A lone tyrosine stands among the leucines, valine and alanine of a helix in the target, an HK97 gp10 family phage protein from Limosilactobacillus. That helix and a strand near the N-terminus form most of the site addressed here by a nanobody.

Target sequence: MSKNFVKLEGITELSNGLKDRTHMSDVKAIVKQNGAELQSKAQDNMDQAYTKGYSTGATKRSTSVRIADRGLTAIVGPHTKYFSYLEYGTRFMDAKPTLGPALTYQALRFVDQLNRLFM

Starting nanobody: EVQLVESGGGLVQPGGSLRLSCAASGSTISTYATAWYRQAPGKGRELVAGILSSGSTLYADSVKGRFTISRDNAKNTLYLQMNSLRPEDTAVYYCAFMGLRRGNPGITAYWGQGTLVTVSS

Computed backbone of the complex, before any changes:
């Protein structure tokens, strides 16, 4: 399915301690907040990467966050048809990654916040 | 399959120094966001320092100016230089690599087994 989005999953191997269910409302809050931060970071990366000839701002404006899995997953990505060419490049155009780097950056913070919920 | 092996932990006096290493196999370190986390007894794992694929770094406030994260892409190894160590730095230190899973929009985290650092008189 879609190649235009990434996920932050609140119950994943990202946190070795997350199997404890006593903090599920806090996990959902962290997922929501980190989804919003990931969206913002991706959009900031797009501002820096998409300087000429490739963007009218449509990809940035189409970038959305959706909460899924009863609040335990944030799904973030743009909705333009040409995003994959920008992110991964083509034979004729070098890749300009934005969403992948935003995800890996945000994952470090996400894991830190989730781990702070558990002892 | 990515495997991470930490080394360099041990017992050290307050004010001392240690250098932690995290040797990676099965994939190239430069494509990941990489970090050191630590877990003190009775607490969760907390982020100590991270270095992104771009080379940008970040540090927990409690270690700024004392700890330096670095990597050697040729050796496929992540480092944490810890100076001016304090008893509150006592913890098991874990390295973590975070990247996109092939064919999956979610992130995959790989963890080492940890190396114990004890700072005590």
């Amino acid at each position: 399915m879609s190649k235009n989005f990434v996920k932050l999953e609140g119950i994943t191997e990202l946190s070795n301690g997350l199997k404890d269910r006593t903090h599920m409302s806090d996990v959902k809050a962290i997922v929501k907040q980190n989804g919003a931060e990931l969206q913002s970071k991706a959009q900031d990366n797009m501002d820096q990467a998409y300087t000429k000839g490739y963007s009218t701002g449509a990809t940035k404006r189409s970038t959305s966050v959706r909460i899924a899995d009863r609040g335990l997953t944030a799904i973030v990505g743009p909705h333009t048809k040409y995003f994959s060419y920008l992110e991964y490049g083509t034979r004729f155009m070098d890749a300009k990654p934005t969403l992948g780097p935003a995800l890996t950056y945000q994952a470090l913070r996400f894991v830190d916040q989730l781990n702070r919920l558990f002892m | 399959e990515v495997q991470l092996v930490e080394s360099g932990g041990g017992l050290v006096q307050p004010g001392g120094s240690l250098r932690l290493s995290c040797a990676a196999s099965g994939s190239t370190i430069s494509t990941y966001a990489t970090a050191w986390y630590r877990q003190a007894p009775g607490k969760g794992r907390e982020l100590v320092a991270g270095i992104l694929s771009s080379g940008s770094t970040l540090y927990a406030d409690s270690v700024k100016g004392r700890f330096t994260i670095s990597r050697d892409n040729a050796k496929n190894t992540l480092y944490l230089q810890m100076n001016s160590l304090r008893p509150e730095d006592t913890a098991v230190y874990y390295c973590a690599f975070m990247g996109l899973r092939r064919g999956n929009p979610g992130i995959t985290a790989y963890w080492g087994q940890g190396t114990l650092v004890t700072v005590s008189s």

Residues are numbered sequentially along each chain, not by an antibody scheme. All structures and binding outcomes below come from computation rather than experiment.

At the outset, the nanobody's CDR1 lies against target Thr104 and Leu108, and CDR2 meets the tyrosine, target Tyr105. CDR3 reaches from the helix to the strand, while the framework covers target Val111 through Arg116. Every mutation is in the nanobody, and each mutant is compared with the baseline, the best design so far.

## Met98Thr

Met98Thr is expected to reduce affinity. The CDR3 methionine lies across target Ala107, Leu108 and Val111, and the mutant has no reliably modelled binding position. Threonine, shorter and more polar, probably cannot span this hydrophobic patch.

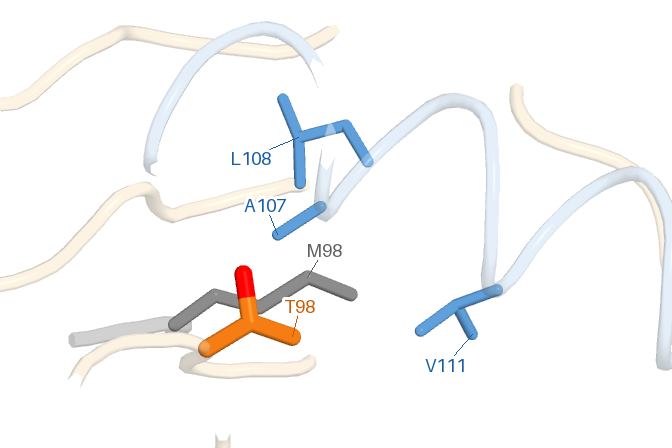
Met98Thr beside target Ala107, Leu108 and Val111, with the old side chain gray, the new one orange and the target's residues blue. Here and below, any dashes link polar atoms that lie close in one sampled model; only those that persist from model to model count as bonds in the text.

## Ala33Lys

A large reduction in affinity is expected from Ala33Lys. The CDR1 alanine nestles against target Thr104 and Leu108, whereas the lysine mutant cannot be placed with confidence. A long, charged side chain likely finds neither room nor a partner where a methyl group meets the helix.

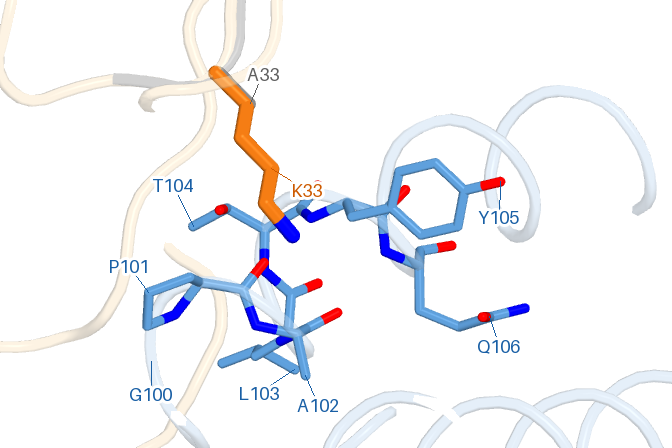
Ala33Lys laid onto the earlier design's pose, near target residues Gly100 to Gln106.

## Leu58Trp

Leu58Trp is expected to reduce affinity sharply. The CDR2 leucine rests on target Tyr105, and with tryptophan no dependable complex emerges. Although aromatic rings often pair well, the indole may be too bulky or rigid for this spot.

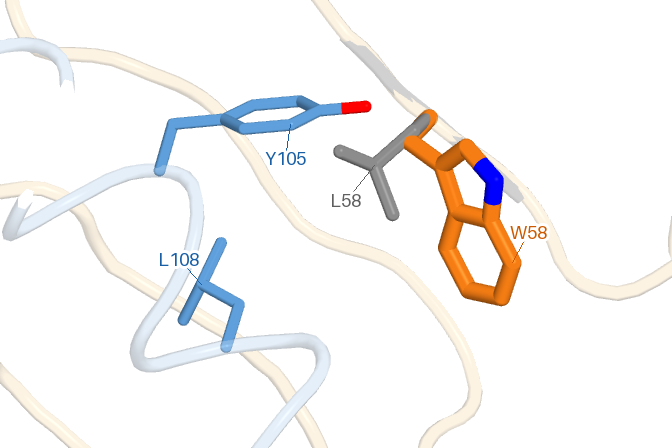
Leu58Trp superimposed on the earlier pose, with target Tyr105 and Leu108.

## Gly50Ile

With Gly50Ile, expected affinity falls steeply. The CDR2 glycine only grazes target Leu108, which might suggest a gap to fill, yet the mutant's placement is uncertain. A branched side chain could crowd the target leucine or the nanobody's own neighbouring residues.

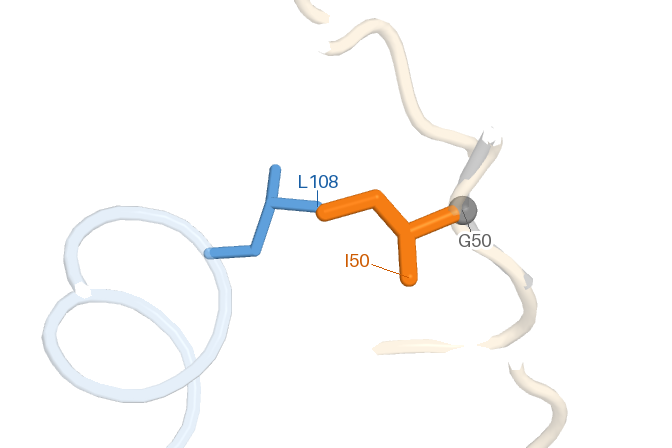
Gly50Ile overlaid on the earlier pose, next to target Leu108.

## Ala109His

Ala109His is expected to reduce affinity. The CDR3 alanine touches target Leu14, and the histidine mutant settles into no clear binding position. The larger, polar ring plausibly fits poorly beside this hydrophobic residue.

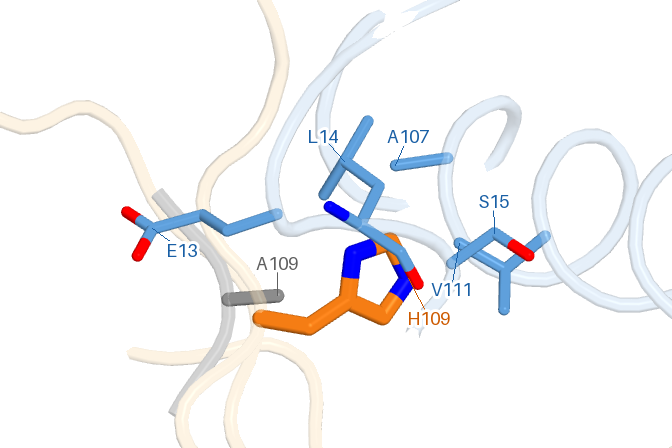
Ala109His laid onto the earlier pose, near target Glu13, Leu14, Ser15, Ala107 and Val111.

## Thr34His

Lower affinity is expected for Thr34His. The CDR1 threonine makes no lasting contact with the target, and the mutant cannot be positioned reliably, so contacts offer no explanation. Histidine may disturb the fold that supports the adjacent nanobody Ala33.

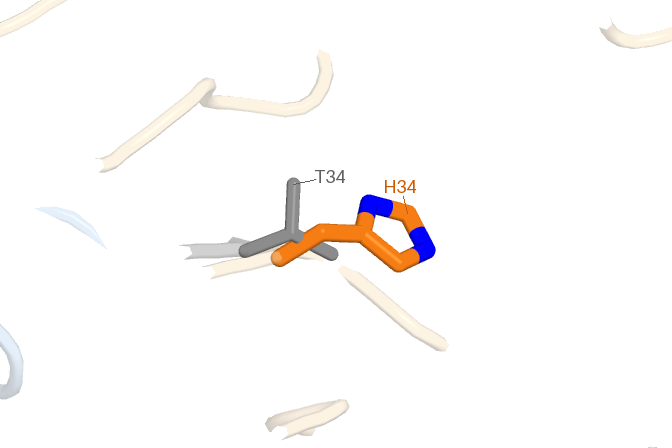
Thr34His, with no target residue close enough to be drawn.

## Ile107Phe

Ile107Phe is expected to enhance affinity greatly. The CDR3 isoleucine touches target Leu14, Leu103, Thr104 and Ala107. Phenylalanine keeps Leu103 and Ala107, gives up the other two, and reaches target Leu8, Phe110 and Val111. Its flat ring appears to fill the hydrophobic space between strand and helix more completely.

Nearby, nanobody Leu100 gains contact with target Thr104, and nanobody Arg101 forms a salt bridge with target Glu9. Ile107Phe is carried into the new baseline.

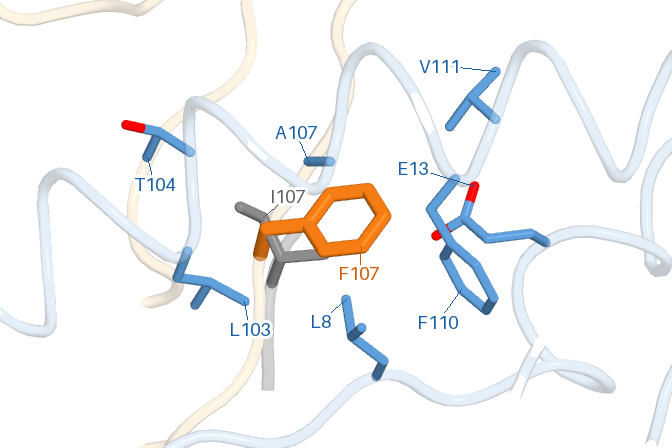
Ile107Phe among target Leu8, Leu103, Ala107, Phe110 and Val111.

## Leu58Phe, Met98Trp and Pro105Glu

Together, Leu58Phe, Met98Trp and Pro105Glu are expected to reduce affinity severely. In the baseline, the leucine meets target Tyr105, the methionine covers the helix, and the proline lies against the strand, sharing a backbone hydrogen bond with target Lys7. The mutant yields no trustworthy complex. Added bulk or a loosened CDR3 could be responsible, but no mutation can be singled out.

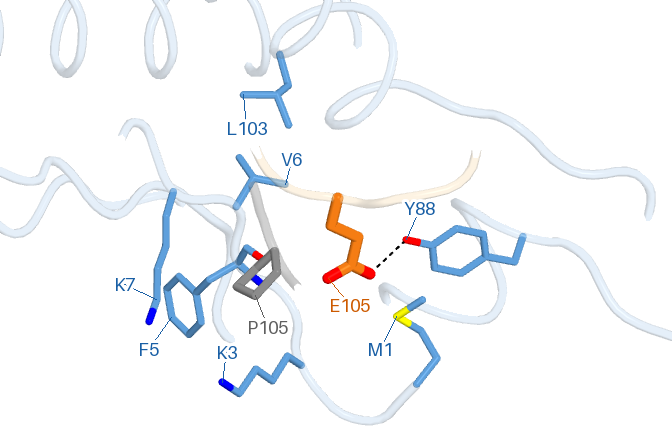
Pro105Glu near target Phe5, Val6 and Lys7.

## Leu52Phe

Leu52Phe is expected to leave affinity essentially unchanged. Phenylalanine preserves the CDR2 leucine's contact with target Tyr105 and adds one with target Leu108. Extra hydrophobic surface seems to bring no net benefit here, and the baseline keeps its leucine.

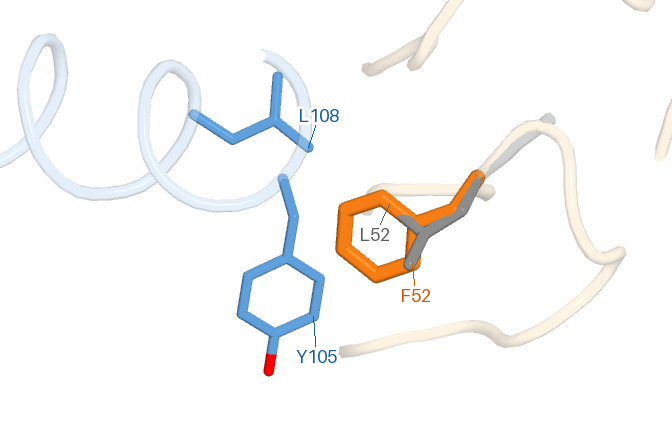
Leu52Phe beside target Tyr105 and Leu108.

## Ala33Leu, Leu58Lys and Phe107Trp

A major loss of affinity is expected when Ala33Leu, Leu58Lys and Phe107Trp are combined. The original residues touch target Thr104 and Leu108, target Tyr105, and the hydrophobic space beside target Phe110, respectively. The mutant's binding position is unresolved. Two close-fitting side chains grow and a third gains a charge, and any of these changes could be at fault.

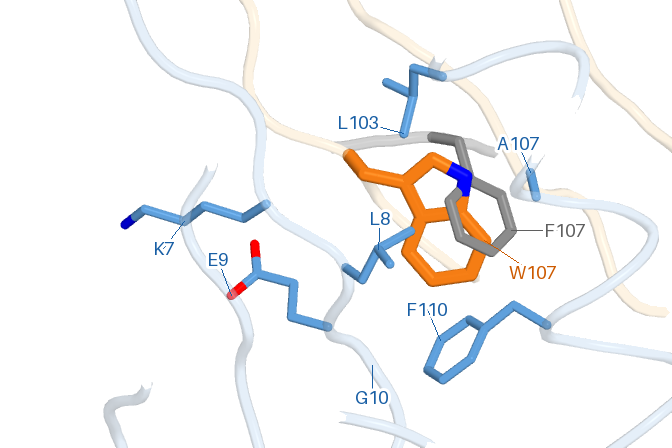
Phe107Trp near target Leu8, Leu103, Ala107 and Phe110.

## Gly50Ser, Gly106Ile and Phe107Leu

The mutant carrying Gly50Ser, Gly106Ile and Phe107Leu is expected to have much lower affinity. Nanobody Gly50 brushes target Leu108, Gly106 brushes target Lys7 and Leu103, and Phe107 sits between strand and helix. No convincing complex forms in the model. Losing the ring may matter, as may adding side chains where glycine allows close approach or an unusual backbone shape.

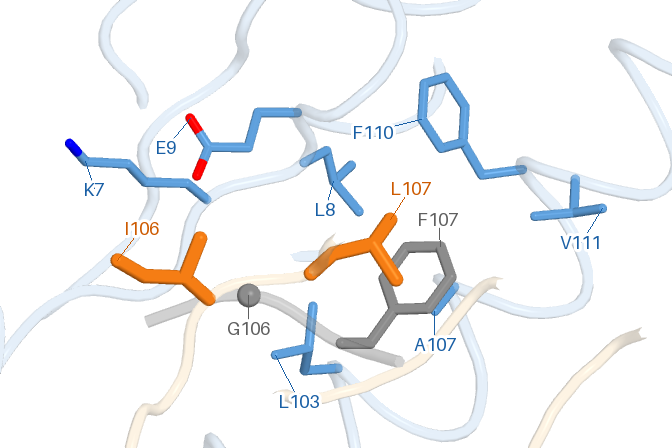
Phe107Leu and Gly106Ile near target Lys7, Leu8, Leu103 and Phe110.

## Thr31Ser, Asn104Asp and Phe107Leu

Thr31Ser, Asn104Asp and Phe107Leu are jointly expected to reduce affinity. Nanobody positions 31 and 104 make no persistent target contact before or after. The new leucine retains target Leu8, Leu103 and Ala107, and adds target Leu14 and a backbone hydrogen bond with Lys7, but misses Phe110 and Val111.

Nanobody Leu100 also loses target Gly100 and Thr104, and the salt bridge to target Glu9 disappears. Removal of the ring is a plausible cause, although this mutant does not isolate it.

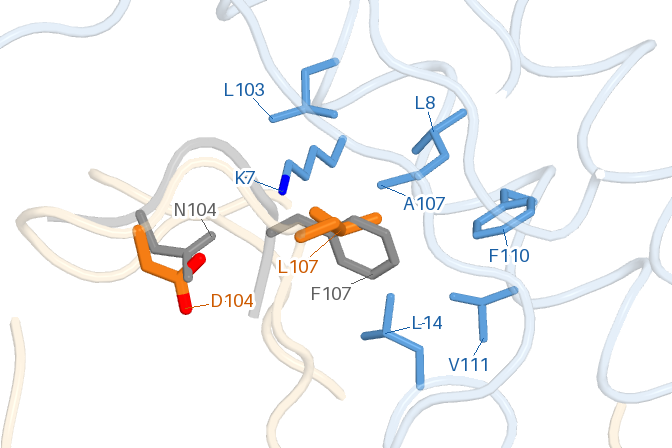
Phe107Leu and Asn104Asp, with target Lys7, Leu8, Leu14, Leu103, Phe110 and Val111.

## Leu52Ala

Leu52Ala is expected to enhance affinity. Alanine still touches target Tyr105, while nanobody Arg45 gains a backbone hydrogen bond to target Asn115 and nanobody Met98 reaches target Thr104. Since phenylalanine here makes little difference, bulk appears tolerated but unnecessary, and a methyl group may let the nanobody settle better along the helix. The baseline now carries Ile107Phe and Leu52Ala.

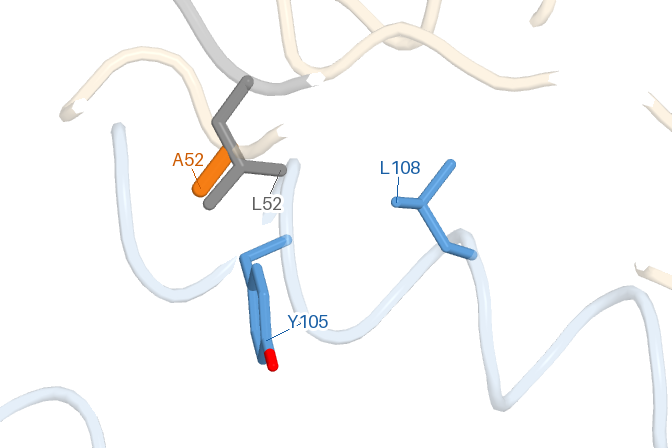
Leu52Ala beside target Tyr105 and Leu108.

## Leu100Asn

On its own, Leu100Asn is expected to reduce affinity. The CDR3 leucine touches target Gly100 and Thr104, whereas asparagine touches target Leu103. Nanobody Ser53 gains hydrogen bonds to target Thr104, but nanobody Ala35 loses target Leu108, and both contacts gained with Leu52Ala vanish. In this loop context, the rearrangement seems to cost more than it returns.

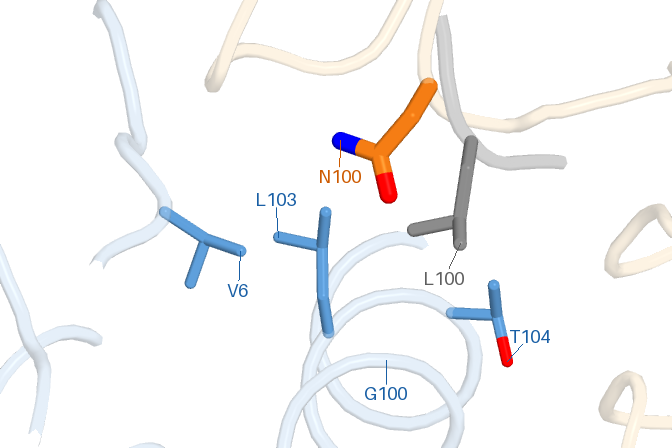
Leu100Asn near target Val6, Gly100, Leu103 and Thr104.

## Leu58Phe, Leu100Ile and Phe107Glu

Expected affinity drops drastically with Leu58Phe, Leu100Ile and Phe107Glu. The replaced residues contact target Tyr105, the start of the helix, and the hydrophobic cluster around target Leu8 and Phe110. The mutant cannot be placed reliably. Burying a carboxylate in that cluster would be costly, though the other mutations may contribute.

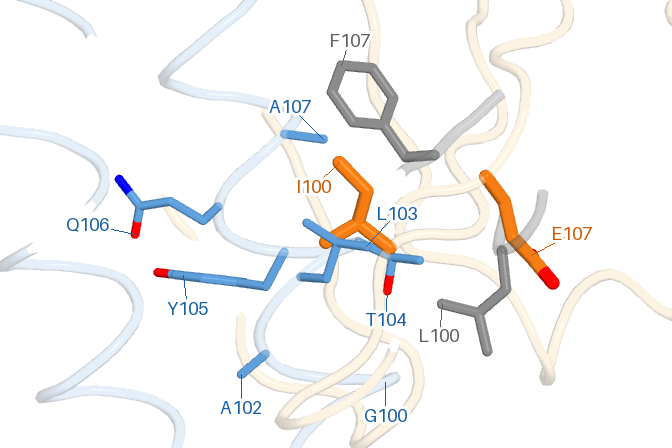
Phe107Glu and Leu100Ile laid onto the earlier pose, near target Gly100, Leu103, Thr104 and Ala107.

## Leu58Lys, Gly99Leu and Leu100Tyr

Leu58Lys, Gly99Leu and Leu100Tyr are together expected to reduce affinity substantially. In the baseline, nanobody Leu58 meets target Tyr105, Gly99 skims target Thr104, and Leu100 covers target Gly100 and Thr104. The mutant's position remains uncertain. Two enlarged neighbours may crowd the helix, but their effect cannot be separated from the lysine's.

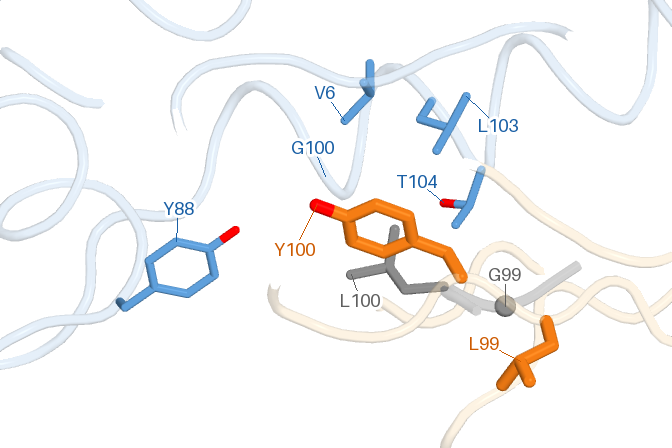
Leu100Tyr and Gly99Leu near target Val6, Tyr88, Gly100, Leu103 and Thr104.

## Ala33Leu, Thr34Asp and Pro105Ala

Far weaker binding is expected from Ala33Leu, Thr34Asp and Pro105Ala. Nanobody Ala33 fits against the helix, Thr34 only just reaches target Leu108, and Pro105 lies along target Phe5, Val6 and Lys7. No well-defined complex is obtained. Added bulk and charge in CDR1, or loss of proline's rigidity in CDR3, could each account for this.

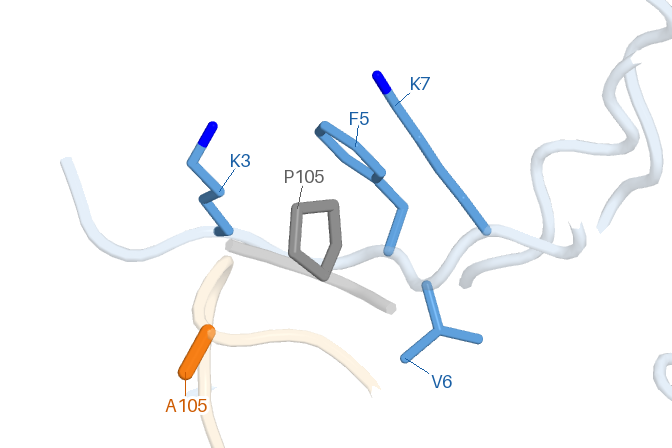
Pro105Ala superimposed on the earlier pose, with target Lys3, Phe5, Val6 and Lys7.

## Leu100Asn, Asn104Gly and Ala109Ser

In combination, Leu100Asn, Asn104Gly and Ala109Ser are expected to enhance affinity. Asparagine gives up the leucine's contact with target Thr104 but stays against target Gly100 and hydrogen-bonds to its backbone. Nanobody positions 104 and 109 have no steady target contact in either the baseline or the mutant.

Because Leu100Asn alone is unfavorable on the same baseline, one or both companions must make the difference. They may reshape CDR3 so that the amide finds its partner. All three mutations are kept.

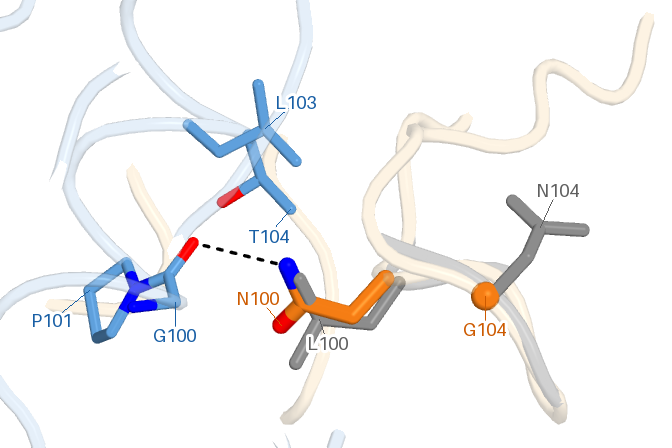
Leu100Asn and Asn104Gly, with target Gly100, Pro101, Leu103 and Thr104.

## The resulting design

The best design overall carries Leu52Ala, Leu100Asn, Asn104Gly, Ile107Phe and Ala109Ser. Its interface is modelled with confidence, and its predicted affinity is far higher than that of the starting nanobody.

Final nanobody: EVQLVESGGGLVQPGGSLRLSCAASGSTISTYATAWYRQAPGKGRELVAGIASSGSTLYADSVKGRFTISRDNAKNTLYLQMNSLRPEDTAVYYCAFMGNRRGGPGFTSYWGQGTLVTVSS

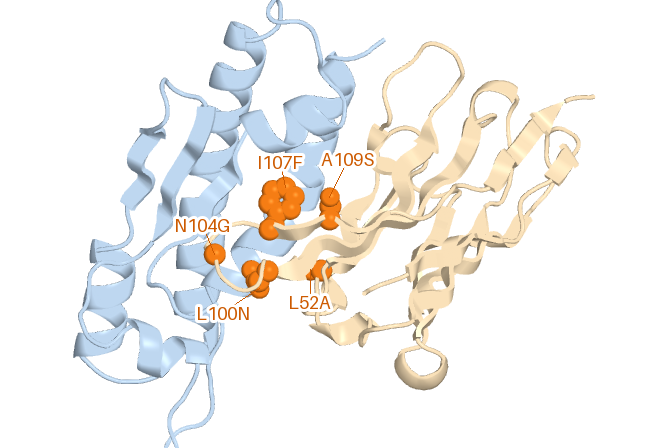
The whole final complex, with the target pale blue, the nanobody pale orange and the side chains that differ from the start as orange spheres.

## What the target wants

Above all, the predictions favor phenylalanine at nanobody position 107, among target Leu8, Leu103, Ala107, Phe110 and Val111. Along the helix they favor a long, flexible hydrophobic residue such as Met98, with small Ala33 and Gly50 near target Leu108. Target Tyr105 is best met, among the residues tried, by alanine at position 52 and leucine at 58. Nanobody Pro105 stays against the strand, although it is never mutated alone.

Polar contacts frame this core. Nanobody Arg101 and Glu46 form salt bridges with target Glu9 and Arg116, while framework Tyr37, Arg45 and Leu47 hydrogen-bond to target Leu108, Asn115 and Asp112, respectively. None of these nanobody residues is varied, so their worth is inferred from the structure. Asparagine at position 100 is favored only alongside the accompanying CDR3 mutations.

The predictions disfavor bulky replacements at nanobody positions 33, 34, 50, 58 and 109, and a short polar residue at 98. Every mutant that replaces Phe107 also fares worse, though always with other mutations present. The favored binder fills the space between strand and helix with an aromatic ring and keeps its side chains compact where the helix comes close.